# Side-chain replacements in a minibinder against a Rhodospirillales PAS domain

The site on this PAS domain-containing protein from Rhodospirillales poses a problem of mixed chemistry. Proline, valine, leucine and phenylalanine side chains lie among aspartates, glutamates and arginines, so a binder must cover nonpolar surface while accommodating charges of both signs. The starting binder is a helical miniprotein of 74 residues. All structures and outcomes here are computational predictions, with no laboratory measurement behind them.

Target sequence: MMSIRPEEFVHERLRELYGYWRGRCVGGRPMPRSALDPVDLAGLLPNLMFLEVPTDGSEIRFRLAGEEIEERYGRSLRGRRLSETFPMVRRRDTSHQWAEIVRDAKPKYRRGPMAFPEDRVFEAERLLLPLSEGERDVRYILGAVYYLPLPPAAFEAATIDGTLEG

Starting binder: DEEEEEKFLEIYLELFLEKYIKENKKYKKDDDDDDGDNKDTIKKLYKKAYRILKDLFGDDPDFYIKKAKKYAKK

Every replacement is made in the binder, and each design is built on and compared with the best design so far.

## 1. Leu56His

Leu56His ranks far worse than the starting design. Leu56, in the binder's second helix, rests against the target's Pro38 and Phe50 and makes a backbone hydrogen bond to its Arg33. With histidine, the complex cannot be placed reliably, so the new contacts are unknown. A polar imidazole is probably ill suited to these nonpolar surroundings. Leucine stays.

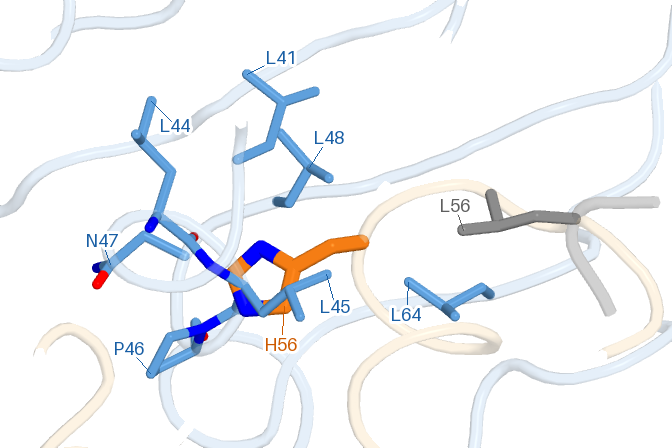
Leu56His, overlaid on the earlier pose near target Leu45, Leu48 and Leu64, with the old side chain gray, the new one orange and target residues blue. These views use one predicted model apiece and draw its polar contacts as dashes; some don't hold up in repeat predictions, and the text doesn't count them.

## 2. Leu15Thr

With Leu15Thr, the modelled interface improves. In the first helix, leucine only grazes the target's Val39, whereas threonine settles against it, perhaps because its short, branched side chain fits the space better. The binder's Tyr71 loses its packing against target Asp37 but keeps the hydrogen bond. Thr15 is carried forward.

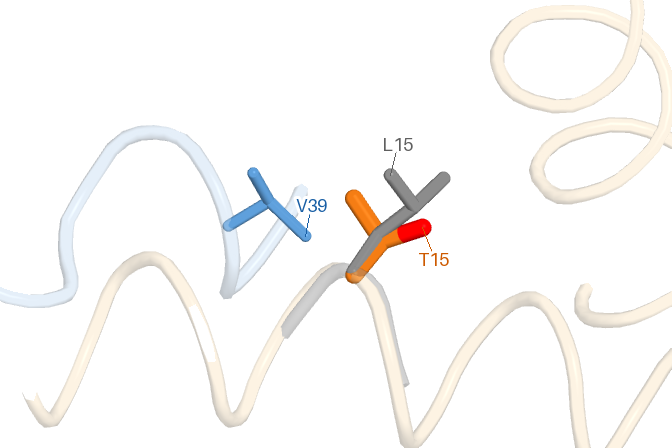
Leu15Thr beside target Val39.

## 3. Leu56Ile

Leu56Ile leaves the ranking essentially unchanged. Isoleucine preserves the backbone bond to target Arg33 and the contacts with Pro38, Phe50 and Leu64, and it also reaches Leu36. Meanwhile, the binder's Phe57 loses Leu36, its Leu53 loses Pro38, and its Phe63 gains Ser34. The equally nonpolar isomer appears merely to redistribute the packing, and it is not adopted here.

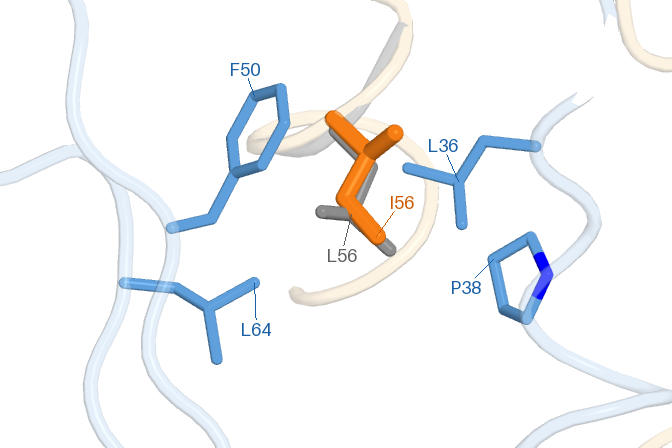
Leu56Ile among target Leu36, Pro38, Phe50 and Leu64.

## 4. Asp37Glu

The binder replacement Asp37Glu scores level with the best design so far. Neither acid makes a lasting target contact from this position in the second helix, so an extra methylene with the same charge has little to act on. Aspartate remains.

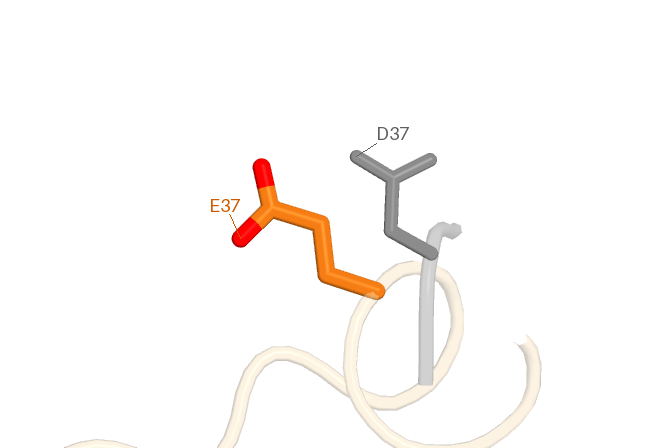
Asp37Glu in the binder, with no target residue near enough to draw.

## 5. Arg51Tyr, Phe57Trp and Phe63Lys

Together, Arg51Tyr, Phe57Trp and Phe63Lys underperform by a wide margin in silico. Tyr51 removes a like-charge pairing with the target's Arg78 but scarcely reaches that residue. Trp57 trades phenylalanine's contact with target Arg33 for Asp37 and hydrogen-bonds to the Leu36 backbone. In the third helix, Lys63 makes no persistent contact where phenylalanine lay against the target.

The bulkier indole or the charge replacing a nonpolar ring could be responsible, but the effects cannot be separated. All three are discarded.

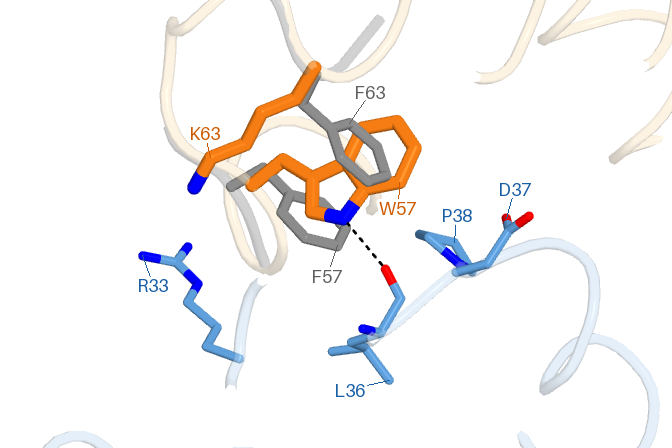
Phe57Trp and Phe63Lys near target Arg33, Leu36, Asp37 and Pro38.

## 6. Lys48Arg and Ala49Leu

The pair Lys48Arg and Ala49Leu outperforms the best design so far in silico. In the second helix, Arg48 maintains lysine's salt bridge to target Glu67, and Leu49 brushes Leu45, which alanine does not reach. The binder's Phe63 gains target Leu36 and Asp37, while its Thr15 loses Val39, its Leu53 loses Pro38, and its Lys70 loses a salt bridge to Asp37.

Added nonpolar coverage may outweigh these losses, although neither replacement can be credited alone. Both are kept.

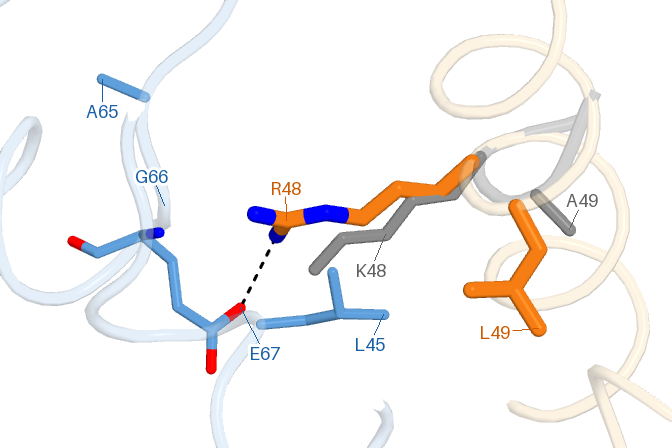
Lys48Arg and Ala49Leu near target Leu45, Gly66 and Glu67.

## 7. Asp55Ser and Leu56Met

Asp55Ser with Leu56Met ranks about the same. Ser55 holds the backbone hydrogen bond to target Arg63 but gives up aspartate's salt bridge to Arg78 and its contact with Leu64. Met56 reproduces leucine's contacts, as a flexible nonpolar chain plausibly can. The salt bridge seems dispensable, unless methionine offsets its loss. Neither replacement is retained.

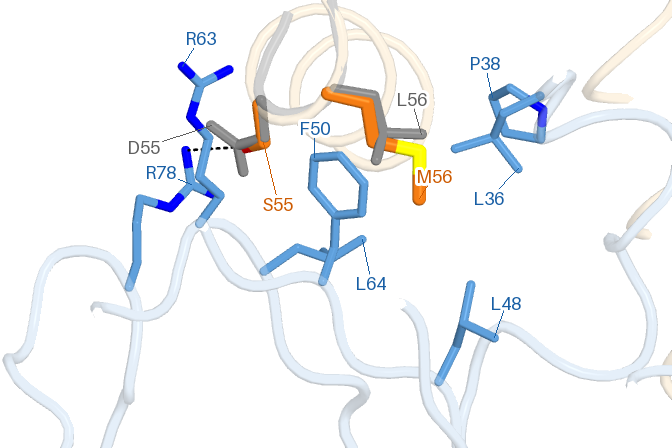
Asp55Ser and Leu56Met near target Pro38, Phe50, Arg63, Leu64 and Arg78.

## 8. Phe16Leu

Phe16Leu makes no appreciable difference to the score. In the first helix, the smaller leucine still covers target Pro38 and Val39 but falls short of Leu45. Binder neighbours may compensate: Thr15 returns to Val39, Lys19 hydrogen-bonds to the Val39 backbone, and Tyr20 reaches Pro46. An aromatic ring is apparently optional here, but phenylalanine stays.

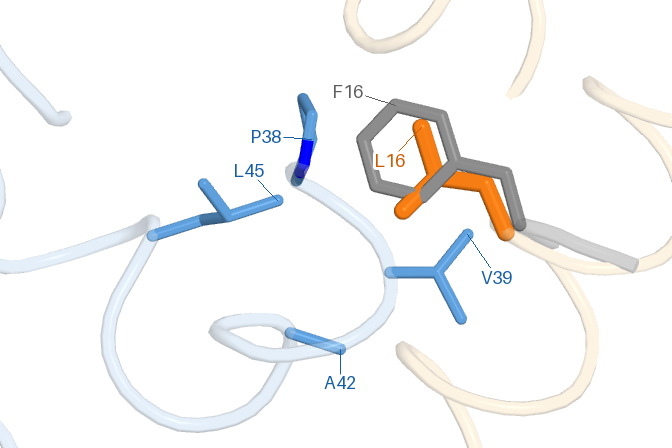
Phe16Leu beside target Pro38, Val39, Ala42 and Leu45.

## 9. Tyr20His and Lys67Ser

The modelled interface deteriorates with Tyr20His and Lys67Ser. In the first helix, tyrosine lies against target Ala42 and Leu45, whereas histidine touches Leu45 and Pro46 and hydrogen-bonds to the Ala42 backbone. In the third, Ser67 replaces lysine's packing on target Asp37 with a hydrogen bond.

The binder also gains polar links to the target's Arg13, Glu67 and Glu68, while its Glu23 slips off Ala42. The new bonds may not repay the loss of carbon surface, though either replacement could be at fault. Both are dropped.

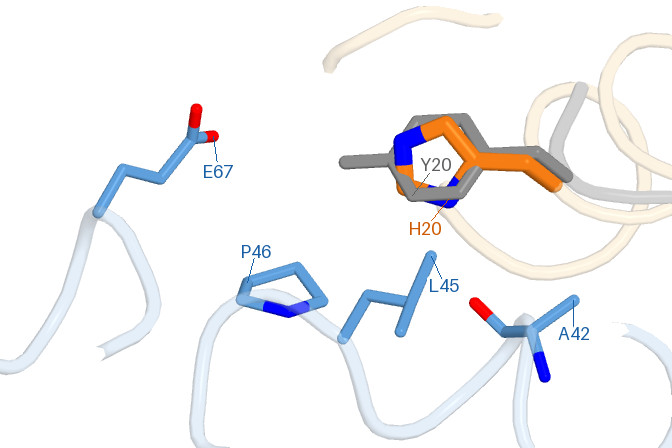
Tyr20His near target Ala42, Leu45, Pro46 and Glu67.

## 10. Phe8Leu, Leu56Ile and Phe63Leu

The design combining Phe8Leu, Leu56Ile and Phe63Leu is superior by the score. Position 8, in the first helix, stays clear of the target, and Ile56 keeps leucine's contacts. Leu63 moves from phenylalanine's place on target Leu36, Asp37 and Pro38 to Ser34. The binder's Lys67 gains a hydrogen bond to the Ser34 backbone, and its Phe57 loses Leu36.

Isoleucine alone is neutral in design 3, which suggests that the gain involves the other replacements or the combination, perhaps through a reseated third helix. All three are carried forward.

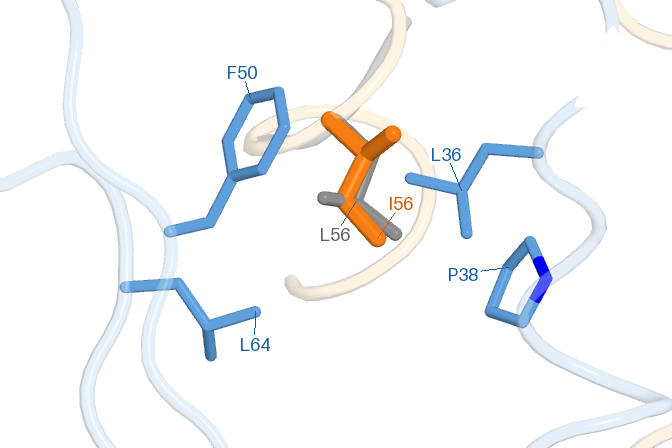
Leu56Ile with target Leu36, Pro38, Phe50 and Leu64.

## 11. Asn24Leu, Arg51Gln and Asp60Asn

Asn24Leu, Arg51Gln and Asp60Asn together tie with the best design so far. Leu24, in a loop, forfeits asparagine's hydrogen bond to the target's Ala42 backbone and its contact with Pro46. Gln51 lies against target Arg78 without arginine's like charge. Asn60, in another loop, newly skims target Arg33, and the binder's Tyr27 gains a hydrogen bond to Arg13. Gains and losses may cancel, and the set is not adopted.

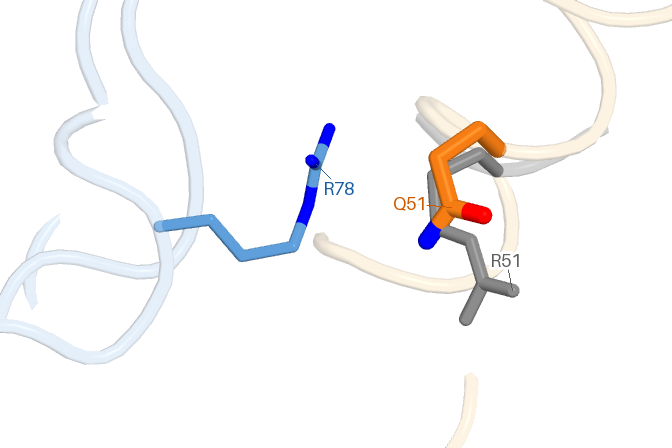
Arg51Gln beside target Arg78.

## 12. Glu2Ser and Phe16Leu

Glu2Ser with Phe16Leu scores neither above nor below the best design so far. Position 2, early in the first helix, has no regular target partner in either form. Leu16 again releases target Leu45, with the same neighbouring gains as in design 8, and the binder's Ile52 releases it too. Thinner coverage of Leu45 thus appears tolerable. Neither replacement is kept.

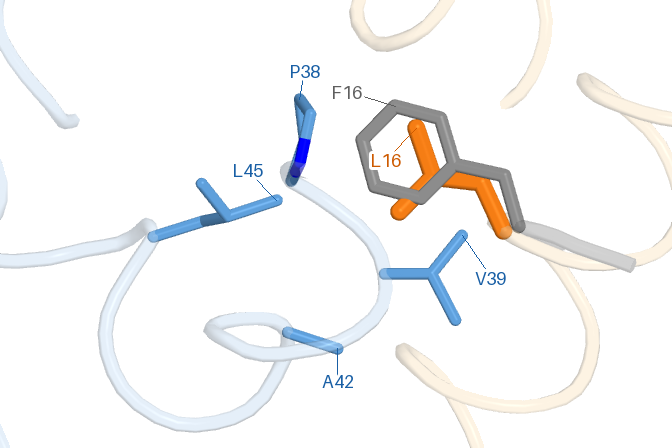
Phe16Leu near target Pro38, Val39, Ala42 and Leu45.

## 13. Phe16Leu, Lys26Glu and Phe57Asp

The ranking holds steady with Phe16Leu, Lys26Glu and Phe57Asp. Leu16 once more covers target Pro38 and Val39 without Leu45. In a loop, Glu26 turns a salt bridge with target Glu67 into a like-charge encounter. Asp57 exchanges packing on Pro38 for a salt bridge to target Arg33, and the binder's Lys67 loses its hold on Ser34 and Asp37. The new charge pair may balance the broken one. The set is left out.

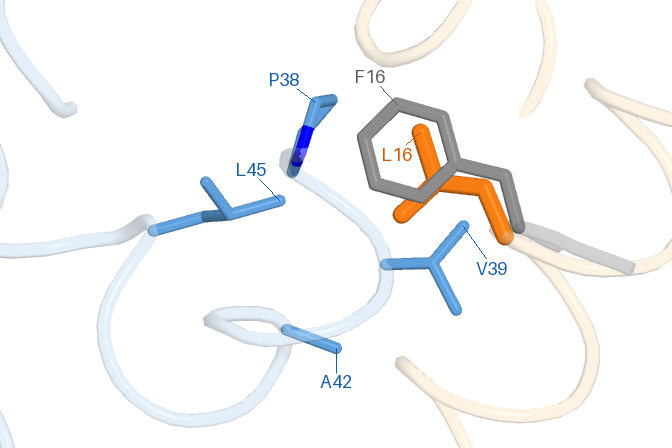
Phe16Leu facing target Pro38, Val39, Ala42 and Leu45.

## 14. Tyr12Phe, Phe16Met and Tyr71Phe

The combination of Tyr12Phe, Phe16Met and Tyr71Phe scores far below the best design so far. The tyrosines, in the first and third helices, both hydrogen-bond to target Asp37 while resting on Val39. Phenylalanines preserve the Val39 contacts, and Phe12 adds Pro38, but neither can donate a hydrogen bond. Met16 and the binder's Ile52 both lose target Leu45.

Design 12 tolerates those same Leu45 losses, so the likelier cause is a partly covered Asp37 carboxylate deprived of its hydroxyl partners. No design isolates this effect. All three are rejected.

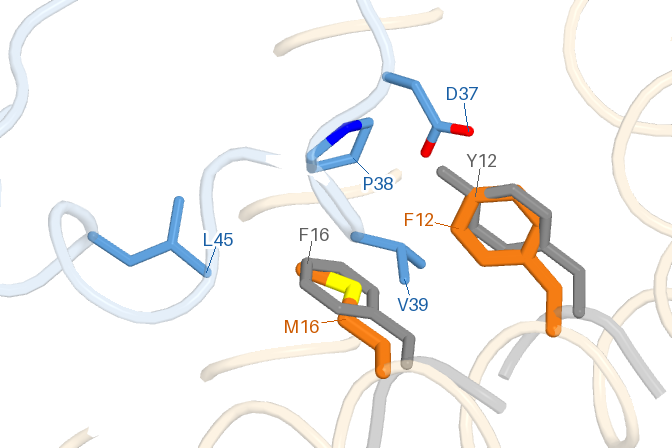
Tyr12Phe and Phe16Met near target Asp37, Pro38, Val39 and Leu45.

## 15. Gly36Glu

Gly36Glu has no clear effect on the ranking. Glutamate generally suits a helix better than glycine, but neither engages the target from this position in the second helix. Glycine remains.

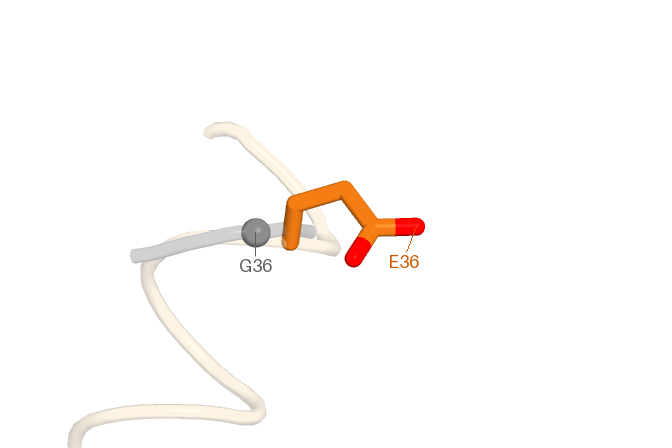
Gly36Glu in the binder, with no target residue within drawing range.

## 16. Lys26Phe, Gly58Asp and Leu63Phe

With Lys26Phe, Gly58Asp and Leu63Phe, the modelled interface neither improves nor deteriorates. Phe26 abandons the salt bridge to target Glu67. In the loop after the second helix, Asp58 pairs with the target's Arg33 and Arg63, where glycine only grazes Arg63. Phe63 touches target Ser34, as leucine does, so a simple preference for leucine may not explain design 10. The electrostatic changes may offset each other, and none of the three is kept.

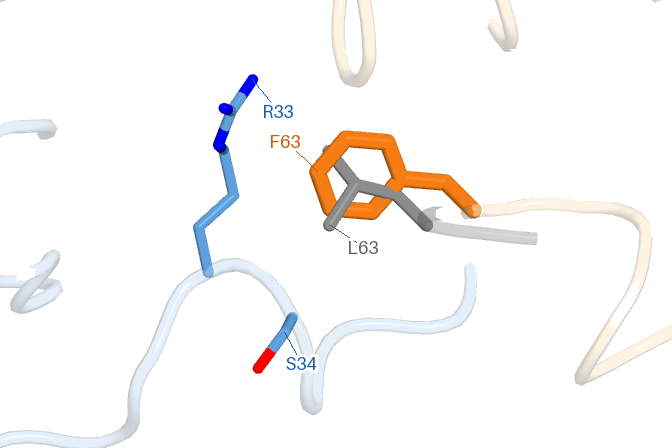
Leu63Phe beside target Arg33 and Ser34.

## 17. Tyr20Phe, Ile56Phe and Lys67His

Tyr20Phe, Ile56Phe and Lys67His perform on a par with the best design so far. Phe20 keeps target Leu45 but loses Ala42. Phe56 retains isoleucine's contacts, suggesting room for a nonpolar ring. His67 preserves lysine's contacts, adds packing on target Ala35 and Leu36, and hydrogen-bonds to the Leu36 backbone. Elsewhere, the binder's Lys70 pairs with target Asp37, while its Ile52 loses Leu45. The rearrangement brings no net gain and is not adopted.

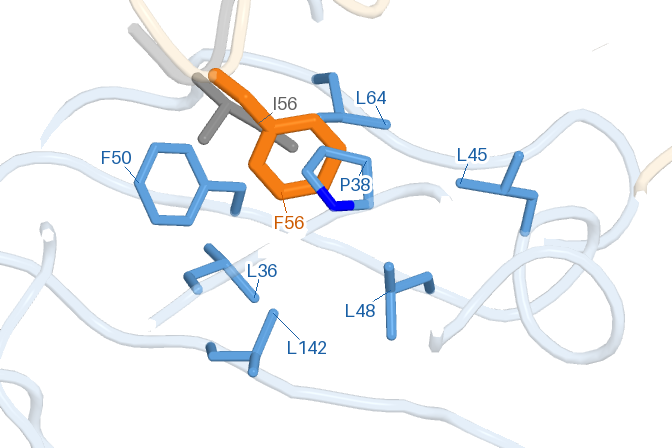
Ile56Phe among target Leu36, Pro38, Phe50 and Leu64.

## The resulting binder

Design 10 is the best overall, carrying Phe8Leu, Leu15Thr, Lys48Arg, Ala49Leu, Leu56Ile and Phe63Leu. It ranks far above the starting design, and its interface is predicted with confidence.

Final binder: DEEEEEKLLEIYLETFLEKYIKENKKYKKDDDDDDGDNKDTIKKLYKRLYRILKDIFGDDPDLYIKKAKKYAKK

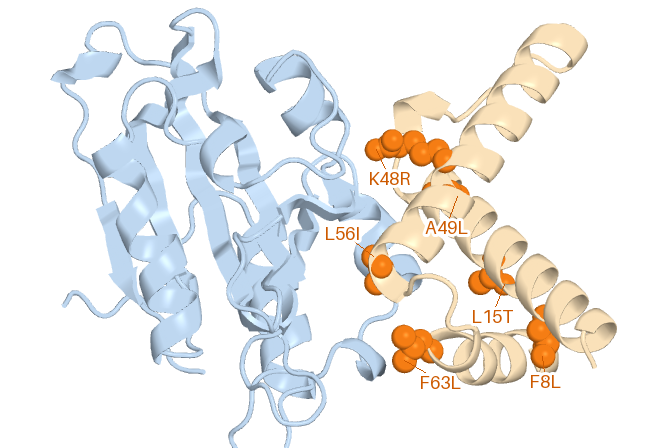
The final complex, with the target pale blue, the binder pale orange and side chains that differ from the start as orange spheres.

## What the predictions favor

The predictions favor a nonpolar side chain at binder position 56, against the target's Leu36, Pro38, Phe50 and Leu64. Leucine and isoleucine serve, as do methionine and phenylalanine in combinations. They also favor keeping binder Tyr12 and Tyr71, whose hydroxyls meet target Asp37 while their rings cover Val39.

Binder position 16 accepts phenylalanine or leucine over target Pro38 and Val39, and position 20 tyrosine or phenylalanine over Leu45. Position 63 accepts leucine or phenylalanine, and position 67 lysine or histidine, along the target's Ser34 to Asp37 stretch. Thr15 and the Arg48–Leu49 pair are favored, although their final contacts do not explain why. Peripheral salt bridges appear exchangeable.

The clearest replacement to avoid is histidine at position 56. The predictions also disfavor, as combinations, removing both tyrosine hydroxyls alongside Met16, joining Tyr51 with Trp57 and Lys63, and pairing His20 with Ser67.